Student: The target is a glutaredoxin family protein from unclassified candidate division NC10, perhaps only one domain of it.
Target sequence: MDRHPLDARATLGLVRPCRKFFVKVGEEVFVWDRDQEEVPDEALRRHFVHADGLIRIPVLILGTTTAVRGFLPDVYAELLSSASR
Starting binder, a 73-residue minibinder: SNFISYYMRRMLLSRRVNSVRELREFAKRMLAQMEKDPEFAEMLARDAGSPEEAKRQLEELIRRLEAIEAAAQ

A model of the two together, with the target as the first chain:
Amino acid sequence: MDRHPLDARATLGLVRPCRKFFVKVGEEVFVWDRDQEEVPDEALRRHFVHADGLIRIPVLILGTTTAVRGFLPDVYAELLSSASR
Amino acid sequence: SNFISYYMRRMLLSRRVNSVRELREFAKRMLAQMEKDPEFAEMLARDAGSPEEAKRQLEELIRRLEAIEAAAQ
């Protein structure tokens, strides 16, 4: 286990396998689903990597398929309660 | 504790969570860390809007997850 924050390459490695993405921008939440649309690596880098080249915070990987960037407790709860089905 | 380095603070905020119980435990740990570590609280506050809002939302999350766990049992 690395004791360093993830850099851009490692961040993309973490989130790229996911299918669904929730990204907080200001007070808005964007939702992308690879089943519905193309999600290029450039979009993932923009939203999951900070200007300093390290992973933005917070980032949670929920289950195996969903990445959430931003402090979104309602999204976290909804996703995990749905996944338990 | 209070002596978590800058890198460890960022690692605490980036993780894989596979269950409602794990998320509840994580949320409780985040609240406790906010009390101990002002820089950690400021990191959460930046995204949540304020430390008070971050705390309020974490407390609400914990209550909601506890209800989900109770209903699932």
């Amino acid at each position: 286990m690395d004791r360093h924050p993830l850099d851009a390459r490692a961040t993309l490695g973490l989130v790229r396998p996911c299918r669904k993405f929730f990204v907080k921008v200001g007070e808005e939440v964007f939702v992308w689903d690879r089943d519905q649309e193309e999600v290029p690596d450039e979009a993932l880098r923009r939203h999951f990597v900070h200007a300093d080249g390290l992973i933005r915070i917070p980032v949670l990987i929920l289950g195996t398929t969903t990445a959430v960037r931003g402090f979104l407790p309602d999204v976290y709860a909804e996703l995990l309660s749905s996944a338990s089905r | 504790s209070n002596f978590i380095s800058y890198y460890m603070r960022r690692m605490l905020l980036s993780r894989r969570v596979n269950s409602v119980r794990e998320l509840r435990e994580f949320a409780k740990r985040m609240l406790a860390q906010m009390e101990k570590d002002p820089e950690f609280a400021e990191m959460l506050a930046r995204d949540a809007g304020s430390p008070e809002e971050a705390k309020r939302q974490l407390e609400e999350l914990i209550r909601r997850l506890e209800a989900i766990e109770a209903a699932a049992q």
Nothing here has been measured at the bench: the structures are modelled, and each effect is called from a structure prediction model's own score for the interface.

The first trial is Leu61→Ile. Leu61 sits on the binder's fourth helix and packs against the target's Pro73. Would the variant be predicted to bind weaker than the working design, or stronger?

Tutor: Weaker, most likely, so the starting design stays the working design. The model settles on no reliable placement for Ile61, so there are no new contacts to read. The two side chains are equally greasy and equal in size, which leaves shape as the likely difference.

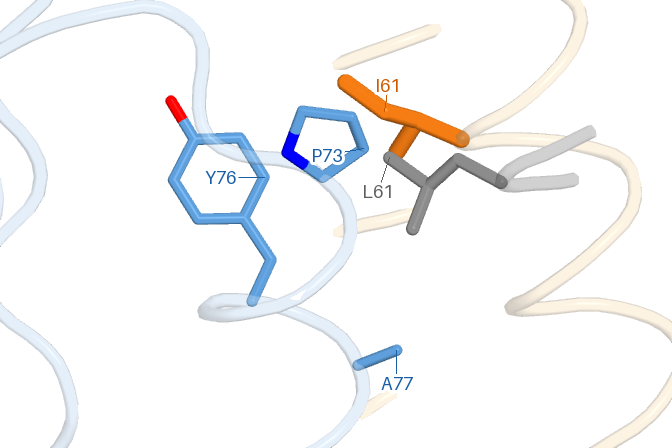
Leu61→Ile beside the target's Pro73, Tyr76 and Ala77, with the old side chain in gray, the new one in orange and the target in blue. Throughout, dashed lines are the polar contacts of just the one model drawn; the description keeps to bonds found in a majority of the models.

Student: Same position, much bigger side chain: Leu61→Trp, again replacing the contact with the target's Pro73. Is the predicted effect on affinity positive, negative or null?

Tutor: Null, by the prediction, and the working design is unchanged. Trp61 reaches the target's Pro58, Leu60, Phe71 and Tyr76, but the whole pose shifts. The binder's Arg10 loses its salt bridge with the target's Asp52, and Tyr7 and Arg10 both leave Pro5. The broad aromatic ring probably gains nonpolar contact at about the price paid elsewhere.

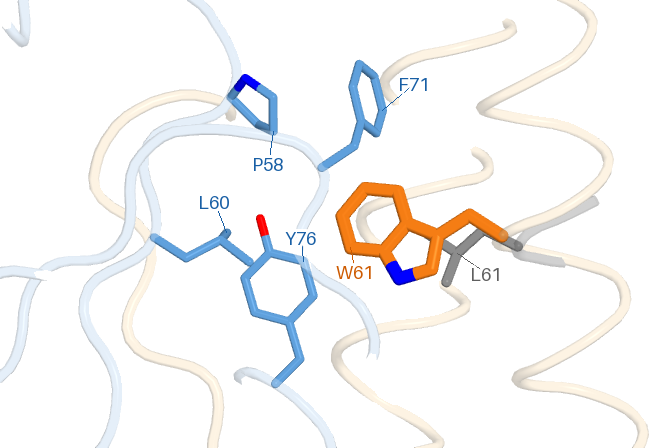
Leu61→Trp, with the old binder laid onto the new pose, near the target's Pro58, Leu60, Phe71 and Tyr76.

Student: Now Leu23→Ile. Leu23 is on the binder's second helix, against the target's Tyr76 and Leu80. Weaker or stronger, by prediction?

Tutor: Weaker, the model expects, so Leu23 stays. Ile23 gets no trustworthy pose, and the contacts can't say why. As at position 61, the swap changes side-chain shape while leaving size and greasiness alone.

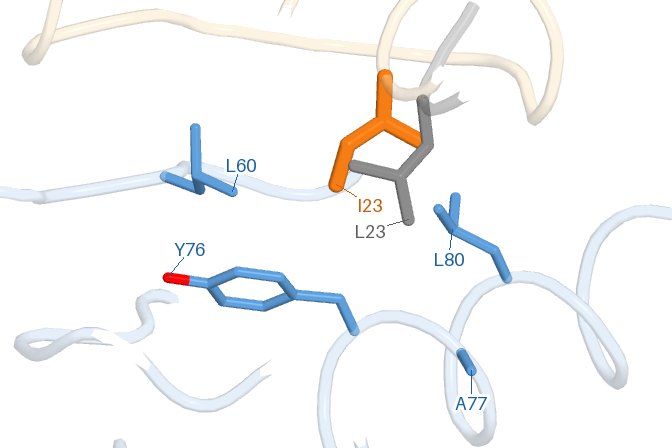
Leu23→Ile near the target's Leu60, Tyr76, Ala77 and Leu80.

Student: Next is Val17→Ala. Val17 lies on the binder's short strand, and its backbone hydrogen-bonds with the backbone of the target's Ile61 and Gly63. Is this variant worth synthesizing if my goal is a stronger predicted affinity?

Tutor: No, it is predicted to bind less well, and Val17 is kept. No dependable pose comes back for Ala17. Alanine also has a backbone that could pair this way, so the loss of nonpolar side chain is the likelier culprit.

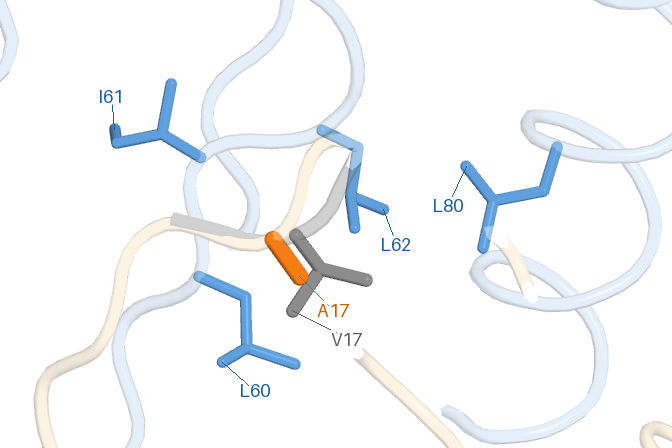
Val17→Ala near the target's Leu60, Ile61, Leu62 and Leu80.

Student: Arg15→Ala is two residues back on the same strand. Arg15 pairs through its backbone with the target's Val59 and Ile61, and its side chain has no listed contact. Does the variant outperform the working design in the predictions?

Tutor: Yes, it is predicted to outperform, and Ala15 is carried forward. Both backbone pairings remain, and the binder's Val17 now also packs against the target's Leu62. Since the long charged side chain was touching nothing listed, trimming it probably costs little; why it actually helps is less clear from the contacts.

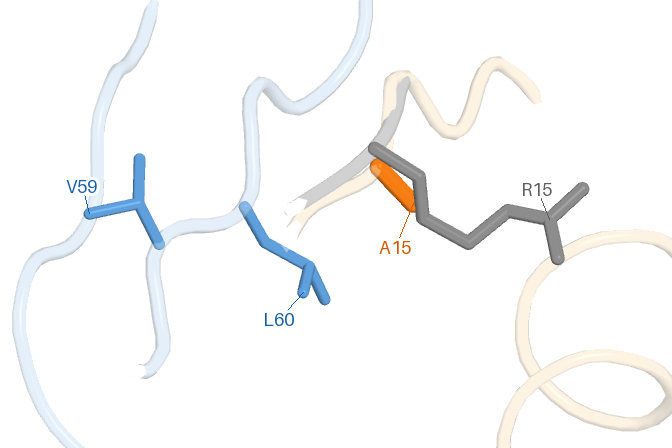
Arg15→Ala beside the target's Val59 and Leu60.

Student: With Ala15 in place, the trial is Ser14→Asp. Ser14, at the start of the strand, rests against the target's Val59. Weaker or stronger than the working design, as predicted?

Tutor: Weaker, most likely, so Ser14 remains. Asp14 has no confidently placed contacts. A negative charge facing nonpolar Val59 is a plausible reason.

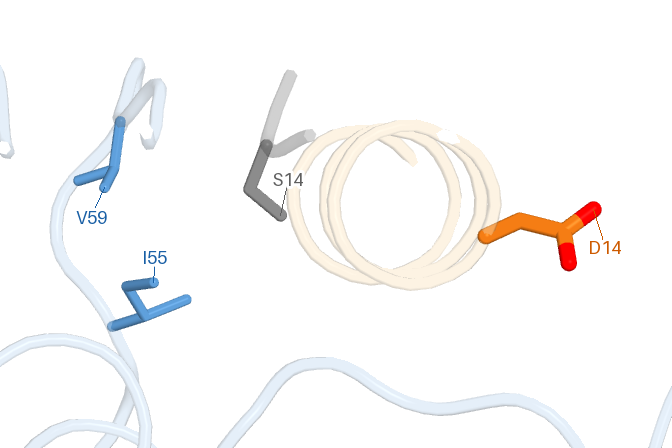
Ser14→Asp, laid onto the earlier design's pose, near the target's Ile55 and Val59.

Student: Back to position 17, this time Val17→Ile. In the working design Val17 packs on the target's Leu60 and Leu62 and keeps its backbone pairing with Ile61 and Gly63. Positive, negative or null for predicted affinity?

Tutor: Positive, and by a large margin in the predictions, so Ile17 joins the working design. The list of contacts is identical before and after. The likely gain is extra nonpolar bulk against the same two leucines, which also fits the poor showing of the smaller alanine.

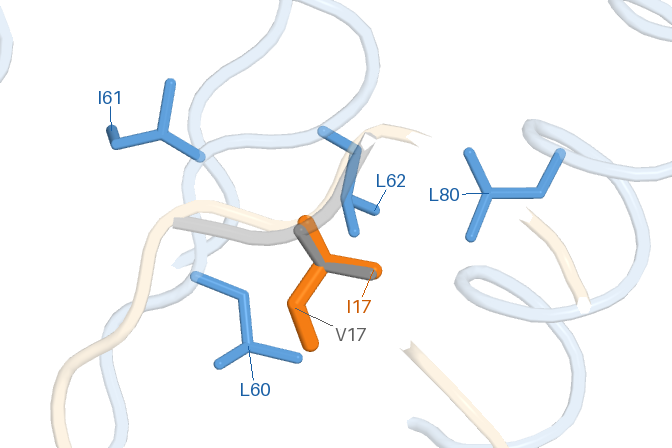
Val17→Ile near the target's Leu60, Ile61, Leu62 and Leu80.

Student: Leu13→His comes next. Leu13, at the end of the binder's first helix, packs on the target's Ile57 and Pro58, and its backbone pairs with Val59. Weaker or stronger, by prediction?

Tutor: Weaker, so Leu13 stays. His13 keeps the backbone pairing and touches the target's Pro5 and Ile57, but the pose shifts. The binder's Arg10 loses its salt bridge with the target's Asp52 and its contact with Leu54, while Tyr7 leaves Pro5. Histidine is more polar than leucine, probably a poorer match for this greasy patch.

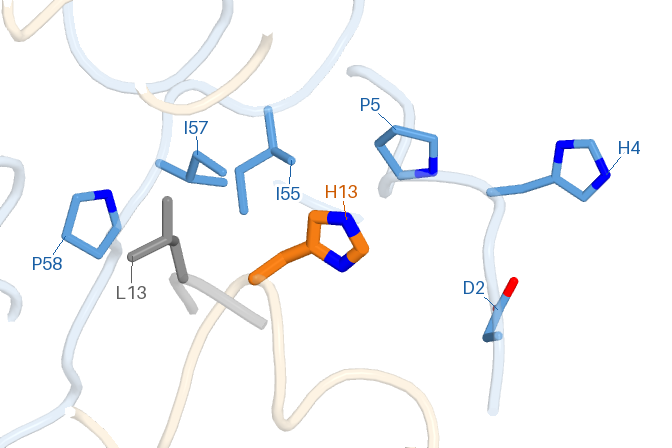
Leu13→His near the target's Asp2, His4, Pro5, Ile55, Ile57 and Pro58.

Student: Arg64→Leu is on the fourth helix. Arg64 forms salt bridges with the target's Asp74 and Glu78 and packs on Ala77. Judging by predicted affinity, is it worth synthesizing?

Tutor: No, the prediction is a far weaker binder, and Arg64 is retained. Leu64 only grazes the target's Pro73. The pose moves as well, and the binder's Arg10 loses its bonds to the target's Asp52 and Ile55. The likeliest root is that leucine can't answer two negative charges.

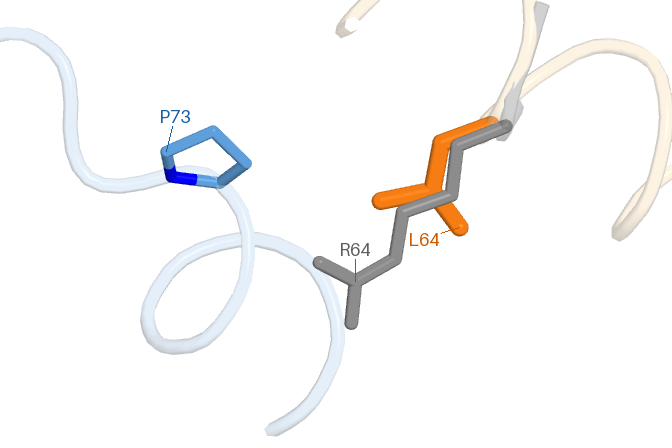
Arg64→Leu, with the old binder laid onto the new pose, near the target's Pro73.

Student: Then Val20→Ile, on the second helix, where Val20 packs against the target's Leu80. Does it outperform the working design in the predictions?

Tutor: Yes, it is expected to, and Ile20 is carried forward. It holds the same contact with Leu80, though the binder's Arg16 drops its contact with the target's Ile61. A larger nonpolar side chain against leucine is the probable benefit.

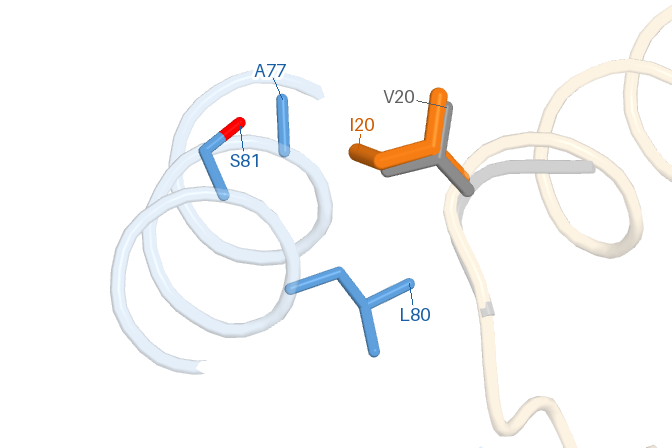
Val20→Ile near the target's Ala77, Leu80 and Ser81.

Student: Position 13 again, now Leu13→Phe. The leucine still touches the target's Ile57 and Pro58 and pairs with Val59 through its backbone. Weaker or stronger, as predicted?

Tutor: Weaker, most likely, and by a lot; Leu13 stays. The model can't place Phe13 with confidence. Phenylalanine is nonpolar too, so its greater bulk is the natural suspect.

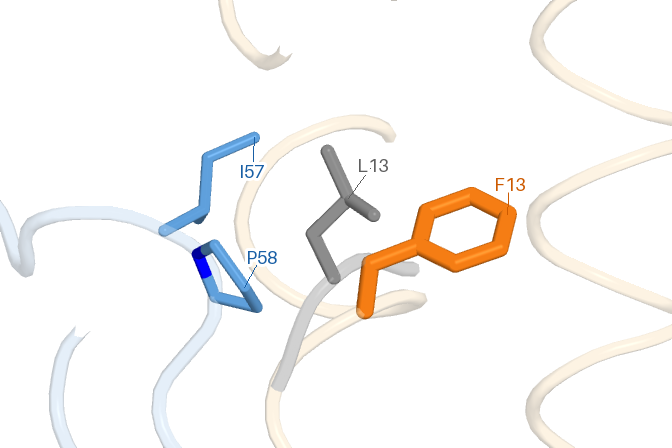
Leu13→Phe near the target's Ile57 and Pro58.

Student: Leu23→Ile returns, now alongside Ala15, Ile17 and Ile20. Leu23 still packs on the target's Tyr76 and Leu80. What is the predicted effect on affinity?

Tutor: Negative, this time strongly so, and Leu23 is kept. Once more there is no reliable pose, so the contacts offer no explanation. The new background hasn't made the model any kinder to isoleucine here.

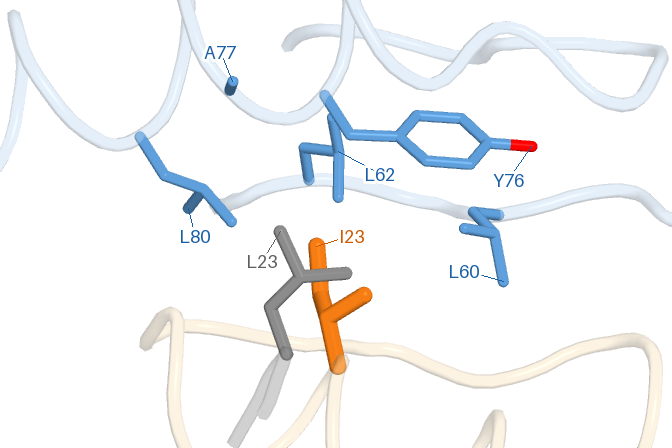
Leu23→Ile, in the later background, near the target's Leu60, Leu62, Tyr76, Ala77 and Leu80.

Student: Glu60→Arg, on the fourth helix, replaces a residue with no steady contact with the target. Weaker or stronger, by prediction?

Tutor: Stronger, so Arg60 enters the working design. It forms a salt bridge with the target's Asp74. Replacing a negative charge with a positive one near that acid is the likely reason.

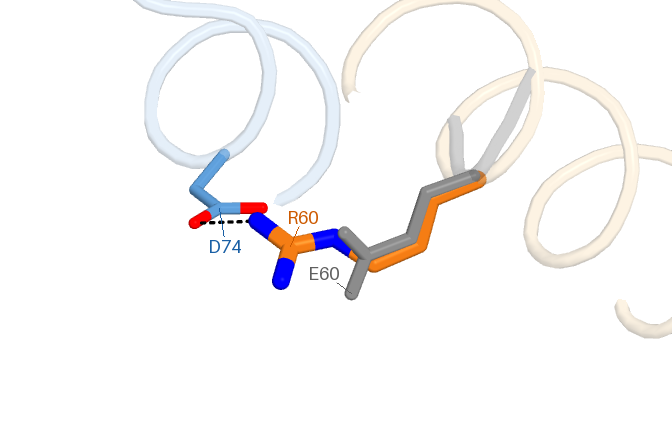
Glu60→Arg beside the target's Asp74.

Student: Does Arg60 change the picture for Leu13→Phe? Leu13's contacts with Ile57, Pro58 and Val59 are as before. Is the variant worth synthesizing, going by its predicted affinity?

Tutor: No, it is again predicted to be a much weaker binder, and Leu13 remains. Now Phe13 does get a pose, with all the leucine's contacts intact. The binder's Tyr7 leaves the target's His4, while Arg16 gains Ile61. Those small changes don't account for so large a drop; the ring's bulk may still fit poorly.

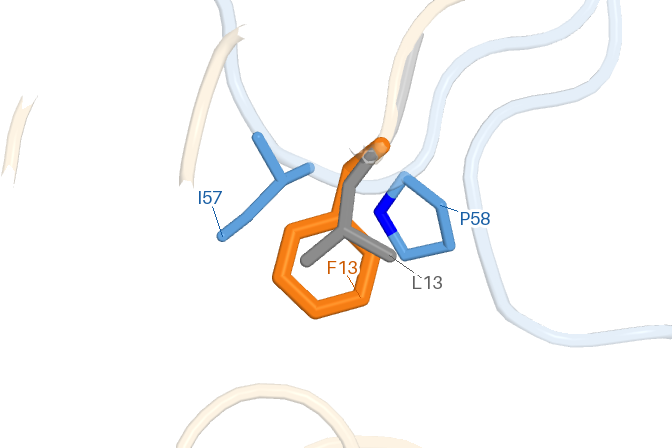
Leu13→Phe, in the design carrying Arg60, near the target's Ile57 and Pro58.

Student: Gln57→Asp is also on the fourth helix, where Gln57 packs on the target's Phe71. Does it outperform the working design in the predictions?

Tutor: No, it is predicted to underperform badly, so Gln57 stays. Asp57 still touches Phe71, and the binder's Arg16 even gains Ile61, so the contacts don't explain the result. A negative charge against an aromatic ring is one possible reason.

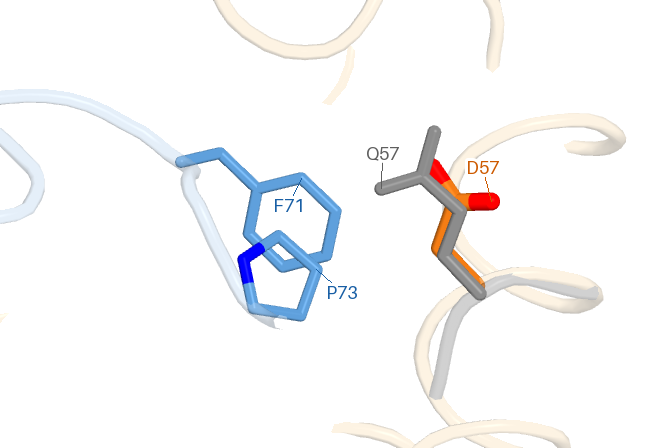
Gln57→Asp near the target's Phe71 and Pro73.

Student: And Arg16→Ser, on the strand? Arg16 packs on the target's Leu14. Would the variant be predicted to bind weaker than the working design, or stronger?

Tutor: Probably neither; the two come out roughly equal in the predictions, and Arg16 is kept. Ser16 makes only slight contact with the target's Leu14 and Ile61. The arginine's contact there probably contributes little.

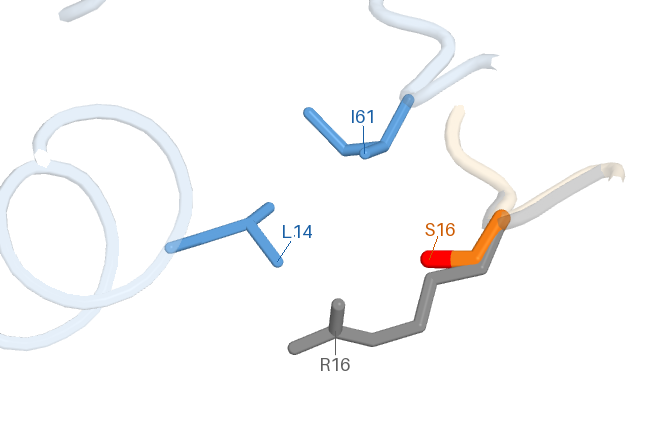
Arg16→Ser near the target's Leu14 and Ile61.

Student: So which design comes out on top?

Tutor: The one carrying Arg15→Ala, Val17→Ile, Val20→Ile and Glu60→Arg, predicted to bind far better than the start.
Final binder: SNFISYYMRRMLLSARINSIRELREFAKRMLAQMEKDPEFAEMLARDAGSPEEAKRQLERLIRRLEAIEAAAQ

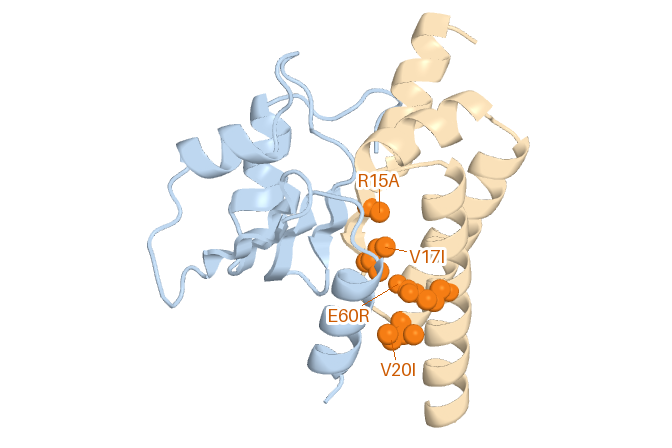
The whole final complex, target in pale blue and binder in pale orange, with the side chains that differ from the start shown as orange spheres.

Student: What does this target want from a binder?

Tutor: The predictions favor a greasy centre with charges matched at the rim. On the binder's strand, position 17 pairs by backbone with the target's Ile61 and Gly63 and wants nonpolar bulk: isoleucine beats valine, and alanine falls short. Position 15 seems to need only its backbone, so alanine suffices, while position 16 tolerates serine.

Around the strand, position 20 prefers isoleucine to valine against the target's Leu80. Shape seems to matter elsewhere: keep leucine at 23, where isoleucine fails twice, and at 13, where histidine and phenylalanine both do worse. At 61, leucine beats isoleucine, and tryptophan merely matches it.

On the fourth helix, arginines at 60 and 64 suit the target's acidic Asp74 and Glu78; avoid a nonpolar swap at 64. Avoid aspartate at 14, beside Val59, and at 57, beside Phe71, though the reason at 57 is uncertain. An acid can still belong where the target offers a partner: the binder's Asp47 meets Arg69 and hydrogen-bonds to the backbone of Phe71, while the binder's Arg10 meets the target's Asp52. Neither Asp47 nor Arg10 was varied, so their importance is inferred from the modelled contacts alone.